Target: a bacterial BON domain-containing protein

Target sequence: MVDGDTGGVVTLRGNVDSMAQKDLTTEYARDVEGVTKVNNEMTVSAMNKKPAESTVVEKVGALLEAVDDASITALVKTTLRYHRSTSALKPTVETHEGIVSMQGNATTAAQKDLATKLVSDLHGVKKVVNNMTVE

Starting antibody Fv, with heavy (HC) and light (LC) chains each numbered sequentially: VH: EVQLQESGAELMKPGASVKISCKATGYISGPGIIEWIKQRPGHSLEWIGEINIDYGSTYYNEKVKGKVTFTADASSNTAYMQLSSLTSEDSAVYYCARTTLINAYWGQGTTLTVSS VL: DIELTQSPATLSVTPGDSVSLSCRASQSVLPYLHWYQQKSHESPRLLIKYASLLLSGIPSRFSGSGSGTDFTLSINSVETEDFGVYFCQQSLELPFTFGGGTKLDIK

Structure prediction before any mutation:
């Protein structure tokens, strides 16, 4: 819910699943024509309930016999496939010594940035280089 | 309760086209990806491809290039698979499925028989 | 495409026996290997996801394991309801692929 009725100041309210999503929502509100300031009052609900998707990502990570680049690449692809907001993305993913690079097309900048944050939080990932283009 | 309901069995002649539907009901978290799987009698399962109902994006197994087209109606949570230029090799049961990170839900299957 | 080879093609057992079904992948897919059961005239039923994660509602006599390219579905003390065909499936990369199946028959 957006409450922005004066001076280009927008206040964001509601629930999001993660701090990454909260931060991304702020950035997208800043890109709206006429917005000069964003006050993000959204709550991160993941602290008070365990989302099924984040629990499953933890379980899948624990099934890996060893943390290696191929396993990290596969975890990245699976994570993006089964997340509602990134499931349309089908990046080419390469991992070298825990550094994940992604290429391809993203539908929105928000989806690209969320993909970066989700991947950064995965077990074994040291750094993310997101070279996807927004089209 | 998540359920996938497919359209009824089809008896078709070679050269025709057919459209099979898959209506998803119930809510699960995660994306609206509907996968399609073919199984000829006495054979294994063959993954045909998928459509993301939420975004309209598709992926086709190269082996079905030109044979299959996926569409969807997001407002009714229904995915469609159209098969064209039917031959006897298209006779099979066609399943739709929705997989999540830890679960899989399958339709009851649509039997397609192509005979002259 | 990743090829999955299942063996044996048919396995005949008496209820109470313990069995192991093999799935070999043409490249490493761990843990993105899943097991389905299909009974006659029914849709496939997911038993195990990610090599060893047993789905809710599936009897504990089922278990899965794997290393690299070699994966095993084990059934301790087969029951009459377990007869049918078992398929492995990989989800490492598109297109997803299934093995040829192992038919578990009553002796």
């Amino acid at each position: 819910m957006v409450d922005g009725d004066t001076g280009g100041v927008v206040t964001l309210r509601g629930n999001v699943d993660s701090m990454a999503q909260k931060d991304l929502t702020t950035e997208y509100a800043r890109d709206v024509e006429g917005v000069t300031k964003v006050n993000n009052e959204m709550t991160v609900s993941a602290m008070n309930k365990k989302p099924a998707e984040s629990t499953v990502v933890e379980k899948v990570g624990a099934l890996l016999e060893a943390v290696d680049d191929a396993s990290i690449t596969a975890l990245v692809k699976t994570t993006l496939r089964y997340h509602r907001s990134t499931s349309a993305l089908k990046p080419t993913v390469e991992t070298h010594e825990g550094i994940v690079s992604m290429q391809g097309n993203a539908t929105t900048a928000a989806q690209k940035d969320l993909a970066t944050k989700l991947v950064s939080d995965l077990h074994g990932v040291k750094k993310v280089v997101n070279n996807m283009t927004v089209e | 309760e998540v359920q996938l309901q497919e359209s009824g069995a089809e008896l078709m002649k070679p050269g025709a086209s057919v459209k099979i539907s898959c209506k998803a009901t119930g809510y699960i978290s995660g994306p609206g990806i509907i996968e399609w799987i073919k199984q000829r009698p006495g054979h294994s399962l063959e993954w045909i491809g998928e459509i993301n109902i939420d975004y309209g994006s598709t992926y086709y197994n190269e082996k079905v290039k030109g044979k299959v087209t996926f569409t969807a109606d997001a407002s009714s949570n229904t995915a469609y698979m159209q098969l064209s230029s039917l031959t006897s090799e298209d006779s099979a049961v066609y399943y739709c499925a929705r997989t999540t990170l830890i679960n899989a839900y399958w339709g009851q299957g649509t039997t397609l028989t192509v005979s002259s | 495409d990743i090829e999955l080879t299942q063996s044996p093609a048919t396995l005949s057992v008496t209820p109470g026996d313990s069995v192991s079904l093999s799935c070999r992948a043409s490249q490493s897919v761990l843990p993105y290997l899943h097991w389905y059961q299909q009974k006659s005239h029914e849709s496939p039923r997911l038993l195990i996801k990610y090599a060893s994660l047993l789905l809710s509602g599936i009897p504990s006599r089922f278990s899965g394991s794997g290393s690299g390219t070699d994966f095993t579905l084990s059934i301790n003390s087969v029951e009459t309801e377990d007869f049918g065909v078992y398929f492995c499936q990989q989800s490492l990369e598109l297109p997803f692929t299934f093995g040829g199946g192992t038919k578990l028959d009553i002796k």

All structures and outcomes here come from a model's predictions, not from laboratory measurements.

## Trial 1: LC 50 and 96

Swapping LC tyrosine 50 to arginine and LC phenylalanine 96 to glycine is predicted to weaken binding. In the starting design, which remains the current lead, LC Tyr50 rests against target Val60 and Leu63, and LC Phe96 against target Arg81. The variant cannot be placed reliably. Putting a charge beside nonpolar residues or removing the ring beside Arg81 could be responsible.

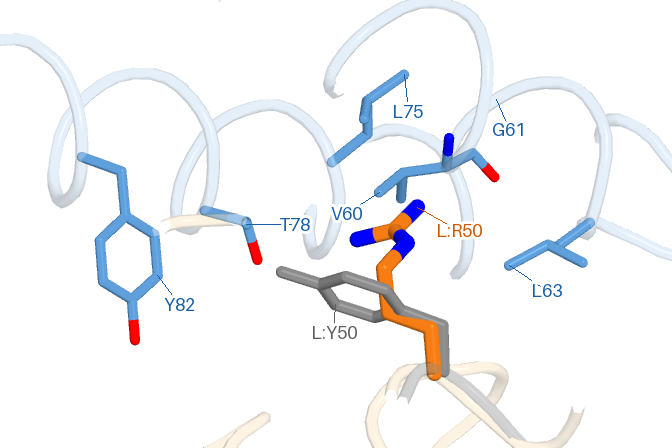
LC tyrosine 50 to arginine, overlaid on the earlier pose, with the old side chain gray, the new one orange and target residues, including Val60 and Leu63, blue. Throughout, dashed lines are the polar contacts of just the one model drawn; the text goes by what most predictions agree on, which may be fewer bonds.

## Trial 2: HC 59

With HC tyrosine 59 to phenylalanine, predicted affinity is about the same. The tyrosine only grazes target Lys90 and the phenylalanine makes no lasting contact, so the hydroxyl appears to matter little. The swap is not kept.

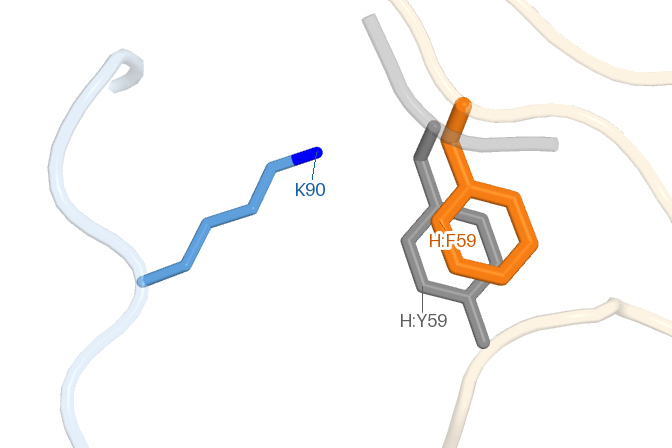
HC tyrosine 59 to phenylalanine, with target Lys90.

## Trial 3: HC 35 and 52, LC 30

This trial combines HC glutamate 35 to glutamine, HC asparagine 52 to serine and LC leucine 30 to tyrosine. Predicted affinity falls. In the current lead, HC Glu35 forms a salt bridge with target Arg81, HC Asn52 hydrogen-bonds to target Ser87, and LC Leu30 brushes target Leu64. Disrupting the polar pairs is a plausible cause, but the variant's binding geometry is uncertain.

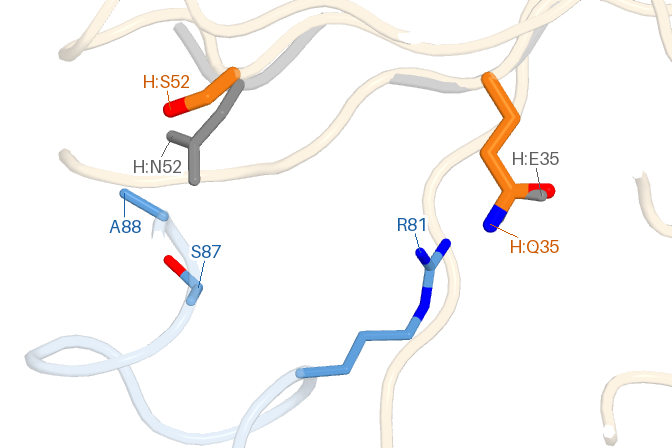
HC asparagine 52 to serine and glutamate 35 to glutamine, overlaid on the earlier pose, with target Arg81, Ser87 and Ala88.

## Trial 4: HC 55, LC 96

After HC tyrosine 55 to aspartate and LC phenylalanine 96 to leucine, the design is less likely to bind, by the model. HC Tyr55 normally covers target Ala88 and hydrogen-bonds to the target's Arg84 backbone, while LC Phe96 meets target Arg81. No dependable pose emerges, though the smaller replacements may fail to fill the space of the rings.

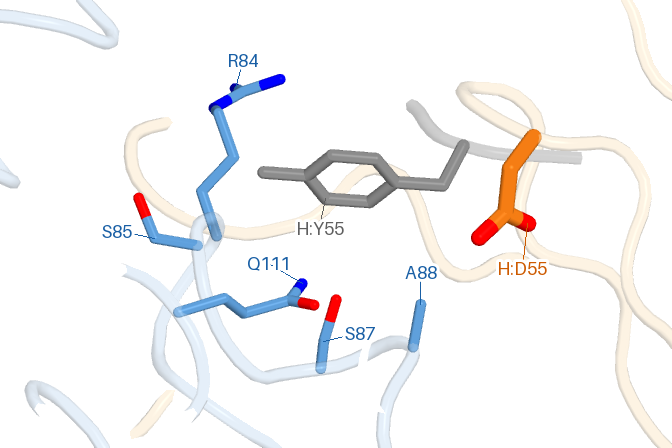
HC tyrosine 55 to aspartate, with target Arg84, Ser87 and Ala88.

## Trial 5: LC 31

LC proline 31 to isoleucine makes predicted binding much stronger, and this variant becomes the current lead. Both residues touch target Leu63 and Leu64, but the larger, branched isoleucine may fit this nonpolar helix surface better.

Next door, LC Tyr32 trades its hydrogen bond to the target's Leu75 backbone for one to target Thr78. The gain comes despite HC Pro31 leaving target Arg84 and HC Thr99 losing its hydrogen bond to target Tyr82.

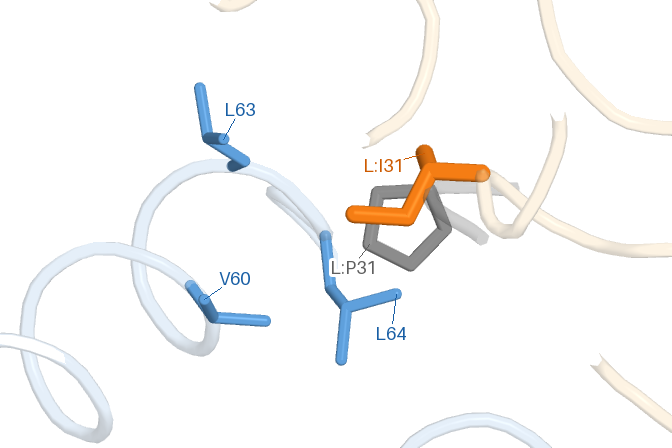
LC proline 31 to isoleucine, with target Val60, Leu63 and Leu64.

## Trial 6: HC 33, LC 32

Pairing HC isoleucine 33 to aspartate with LC tyrosine 32 to valine lowers predicted affinity. HC Asp33 gives up the isoleucine's contact with target Arg81 for a hydrogen bond to target Ser87 and a salt bridge with target Lys90.

LC Val32 scarcely reaches target Ala74, whereas the tyrosine lies against target Leu64, Ala74 and Thr78 and hydrogen-bonds to Thr78 and the Ala74 backbone. HC Tyr55 also loses its backbone hydrogen bond. These losses probably outweigh the new contacts.

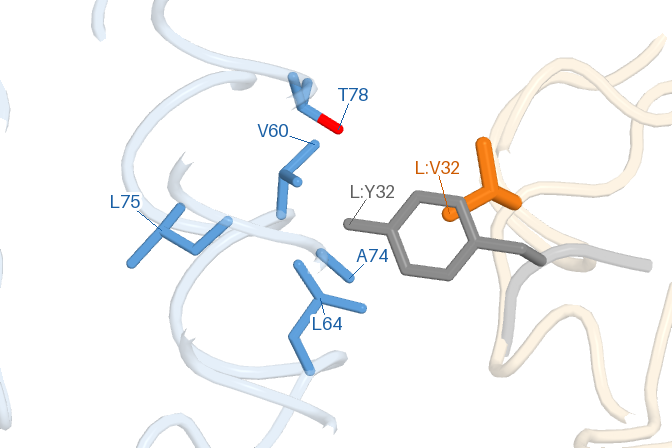
LC tyrosine 32 to valine, with target Leu64, Ala74 and Thr78.

## Trial 7: HC 55 and 101

The swaps are HC tyrosine 55 to tryptophan and HC leucine 101 to isoleucine. Predicted affinity rises, and both are carried forward. HC Trp55 keeps the tyrosine's contacts and extends its broader ring to target Ser85 and Gln111. HC Ile101 holds on to target Val56, Val57 and Tyr82 while exchanging Val60 for Thr78. Either change in fit could explain the gain.

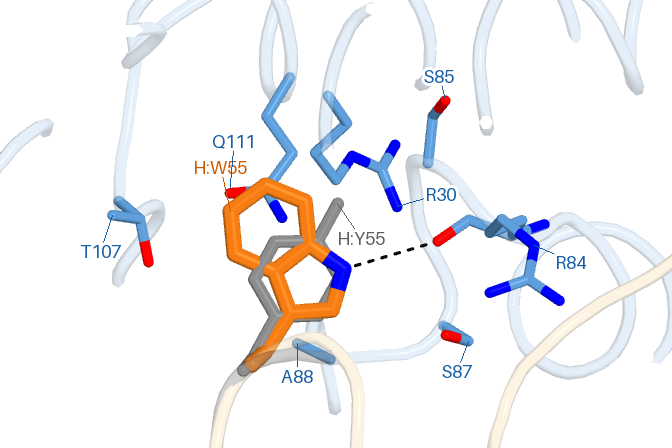
HC tyrosine 55 to tryptophan, with the old binder overlaid on the new pose near target Arg84, Ser85, Ala88 and Gln111.

## Trial 8: HC 31

HC proline 31 to serine leaves predicted binding essentially unchanged, and the current lead stands. The proline sits against target Tyr82 and Ser87. Serine keeps Tyr82, loses Ser87 and adds hydrogen bonds to the target backbone at Arg81 and Tyr82. Those bonds may only repay the cost of taking polar groups out of water.

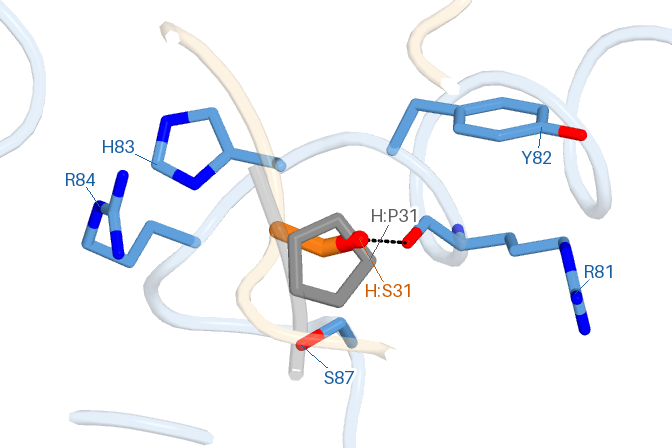
HC proline 31 to serine, with target Arg81, Tyr82 and Ser87.

## Trial 9: LC 50

Changing LC tyrosine 50 to methionine has little effect on predicted affinity, so tyrosine stays. Either side chain contacts target Val60, which suggests that nonpolar bulk matters more here than the ring or its hydroxyl.

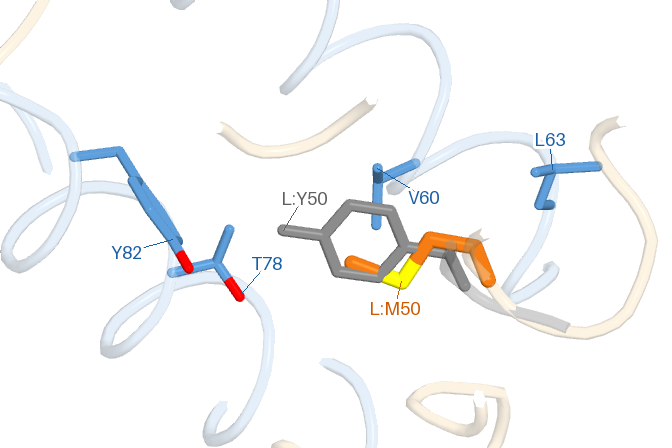
LC tyrosine 50 to methionine, with target Val60 and Leu63.

## Trial 10: HC 31 and 55

With HC proline 31 to tyrosine and HC tryptophan 55 to leucine, predicted binding is far weaker. The model finds no trustworthy arrangement for this complex. Tyrosine may crowd the proline's place by target Tyr82 and Ser87, while leucine cannot supply the tryptophan's side-chain hydrogen bond to the target's Arg84 backbone.

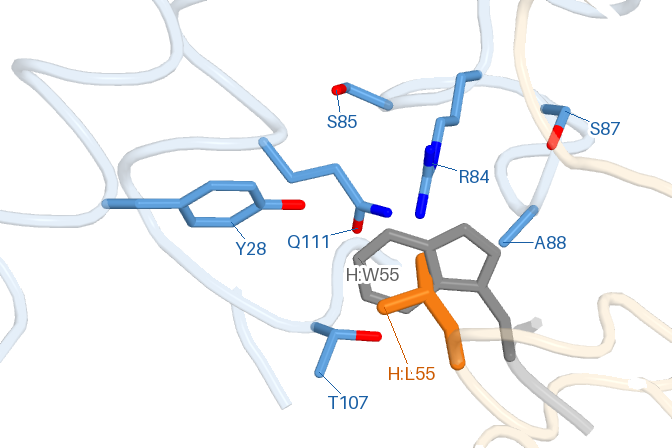
HC tryptophan 55 to leucine, with target Arg84, Ser85, Ala88 and Gln111.

## Trial 11: HC 29, 55 and 102

Together, HC serine 29 to proline, HC tryptophan 55 to tyrosine and HC isoleucine 102 to aspartate are predicted to strengthen binding. All three enter the current lead.

The contacts do not explain why. HC Pro29 loses the serine's hydrogen bond to target Glu53 and only skims target Arg84. HC Tyr55 retains just target Ala88, and HC Asp102 touches target Val56 as isoleucine does. Elsewhere, HC Pro31 regains target Arg84, but the salt bridge from HC Glu35 to target Arg81 disappears.

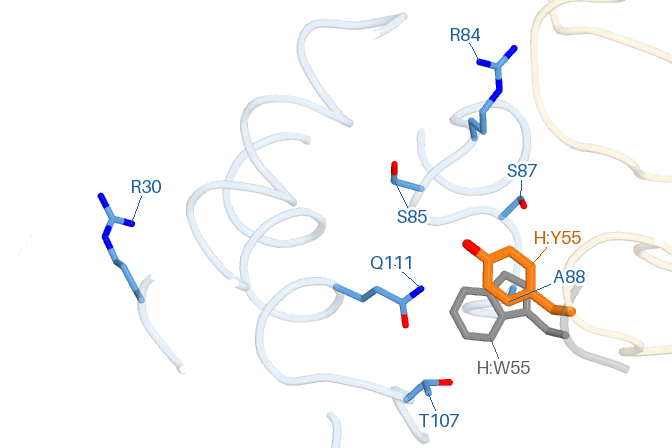
HC tryptophan 55 to tyrosine, with target Arg84, Ser85, Ala88 and Gln111.

## Trial 12: HC 28

After HC isoleucine 28 to valine, predicted affinity holds roughly steady, and the swap is dropped. The position looks peripheral: isoleucine is at the edge of target Arg84's reach, and valine has no consistent partner. Contacts gained elsewhere, including the restored HC Glu35 salt bridge, bring no clear benefit.

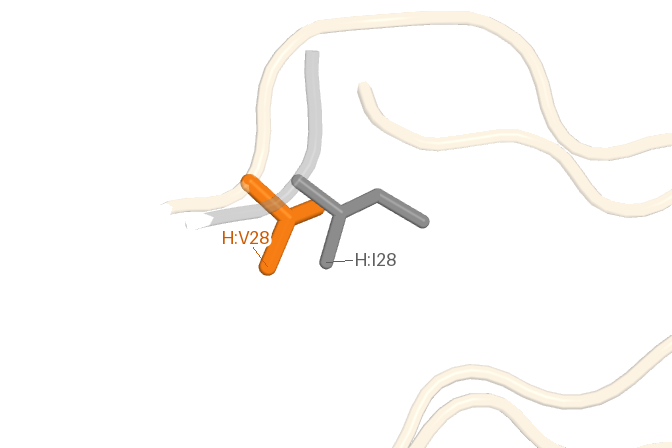
HC isoleucine 28 to valine, with no target residue near enough to show.

## Trial 13: HC 99, LC 94

HC threonine 99 to valine and LC leucine 94 to glutamate make the design more likely to bind, by the model, and both are kept. HC Val99 settles against target Tyr82, which the similarly shaped but polar threonine hardly reaches. LC Glu94 turns an unengaged position into a salt bridge with target Arg81, and HC Glu35 regains its own bridge to that residue. Better nonpolar fit and charge pairing may both contribute.

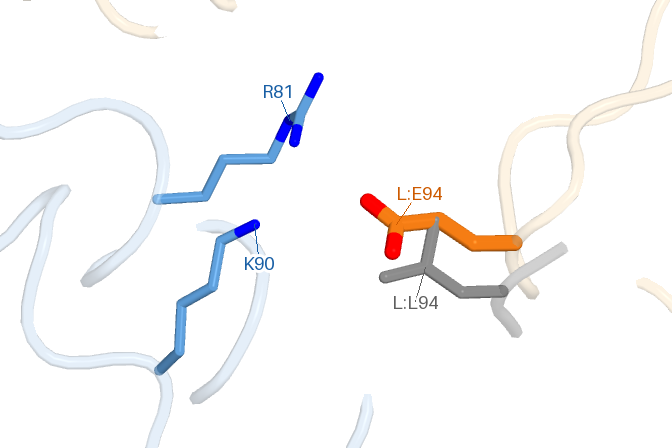
LC leucine 94 to glutamate, with target Arg81 and Lys90.

## Trial 14: LC 30 and 32

The trial joins LC leucine 30 to methionine with LC tyrosine 32 to leucine, and predicted binding is weaker. LC Met30 shifts from target Leu64 to Ala70, Thr73 and Ala74. LC Leu32 keeps only target Ala74 and lacks the tyrosine's hydrogen bonds. A new salt bridge from HC Asp102 to target Lys59 appears not to compensate. As in trial 6, losing LC Tyr32 is the likely cost, although neither trial isolates it.

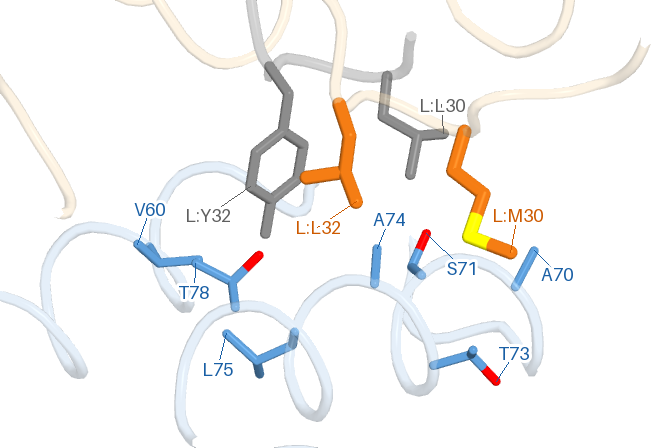
LC tyrosine 32 to leucine and leucine 30 to methionine, with target Ala70, Thr73, Ala74 and Thr78.

## Trial 15: HC 27 and 31

On swapping HC tyrosine 27 to arginine and HC proline 31 to arginine, predicted affinity falls. Neither residue at HC 27 engages the target steadily. HC Pro31 nestles among target Tyr82, His83, Arg84 and Ser87, whereas HC Arg31 merely grazes Arg84, and HC Tyr55 loses its backbone hydrogen bond. A long, positive side chain probably fits poorly beside the target's own arginine.

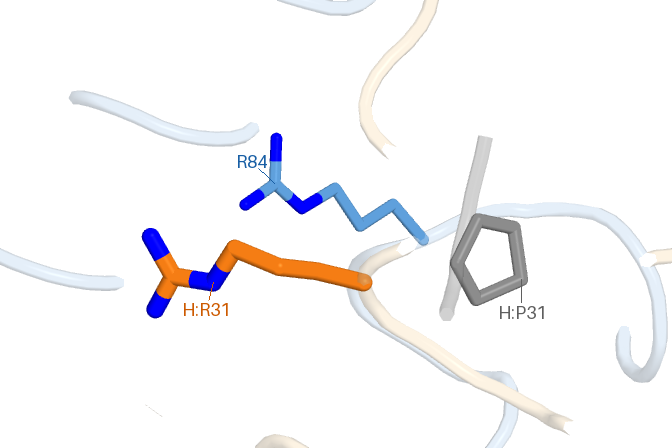
HC proline 31 to arginine, with the old binder overlaid on the new pose near target Arg84.

## Trial 16: HC 30, LC 50

HC glycine 30 to phenylalanine plus LC tyrosine 50 to serine is predicted to weaken binding sharply. In the current lead, the HC Gly30 backbone hydrogen-bonds to target Arg84, and LC Tyr50 covers target Val60. The variant's placement is too uncertain to assign contacts. Phenylalanine may distort the glycine's loop, and serine may leave Val60 exposed.

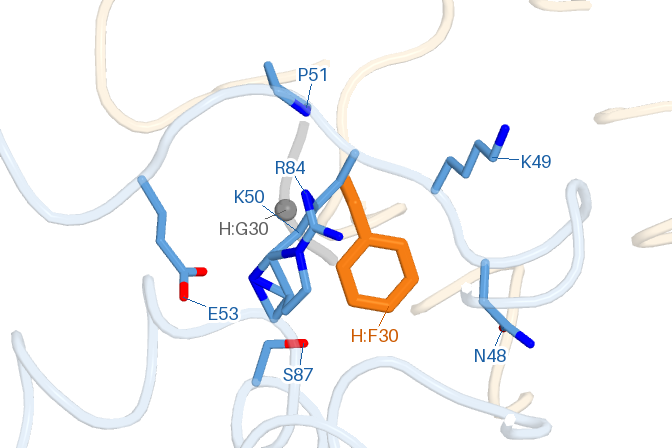
HC glycine 30 to phenylalanine, with target Glu53, Arg84 and Ser87.

## Trial 17: HC 32

With HC glycine 32 to threonine, predicted binding is about as strong as before, and the swap is not adopted. Neither residue holds a target contact, and the loss of HC Ile33's contact with target Tyr82 seems tolerable.

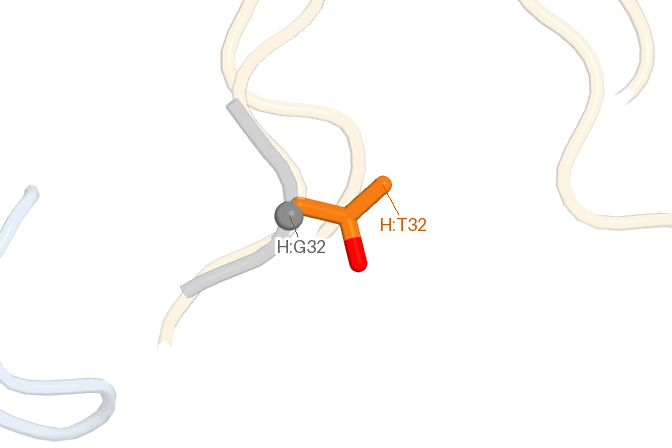
HC glycine 32 to threonine, with no target residue near enough to show.

## The best design

The design from trial 13 is the best overall, with far stronger predicted binding than the start. It carries HC Pro29, Val99, Ile101 and Asp102, and LC Ile31 and Glu94, with HC 55 back at tyrosine. Its interface is modelled with confidence.

Final sequence: VH: EVQLQESGAELMKPGASVKISCKATGYIPGPGIIEWIKQRPGHSLEWIGEINIDYGSTYYNEKVKGKVTFTADASSNTAYMQLSSLTSEDSAVYYCARVTIDNAYWGQGTTLTVSS VL: DIELTQSPATLSVTPGDSVSLSCRASQSVLIYLHWYQQKSHESPRLLIKYASLLLSGIPSRFSGSGSGTDFTLSINSVETEDFGVYFCQQSLEEPFTFGGGTKLDIK

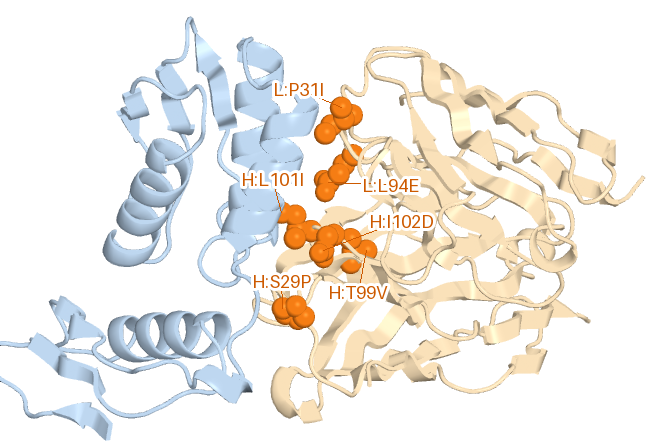
The whole final complex, with the target pale blue, the binder pale orange and side chains that differ from the start as orange spheres.

## What this target wants

The predictions favor nonpolar cover for the target's helices. LC Ile31, on target Leu63 and Leu64, is the only gain traced to a single swap. Tyrosine or methionine at LC 50 suits target Val60, while HC Val99 and Ile101 meet target Tyr82. LC 32 appears to need tyrosine's combination of ring and hydroxyl at target Ala74 and Thr78.

They also favor acidic partners for the target's basic residues. HC Glu35, HC Glu50 and LC Glu94 surround target Arg81, with HC Ile33 and LC Phe96 alongside. HC Glu50 also pairs with target Lys90, and HC Asp54 with target Arg84.

Along the target loop from His83 to Ala88, the favored designs have glycine at HC 30, a compact proline or serine at HC 31, and a hydrogen-bonding aromatic, tyrosine or tryptophan, at HC 55.

The predictions disfavor bulky residues at HC 30 and 31, arginine or serine at LC 50, and loss of the rings at HC 55, LC 32 and LC 96. Each of these warnings comes from combined swaps, so the cost at any one position is inferred.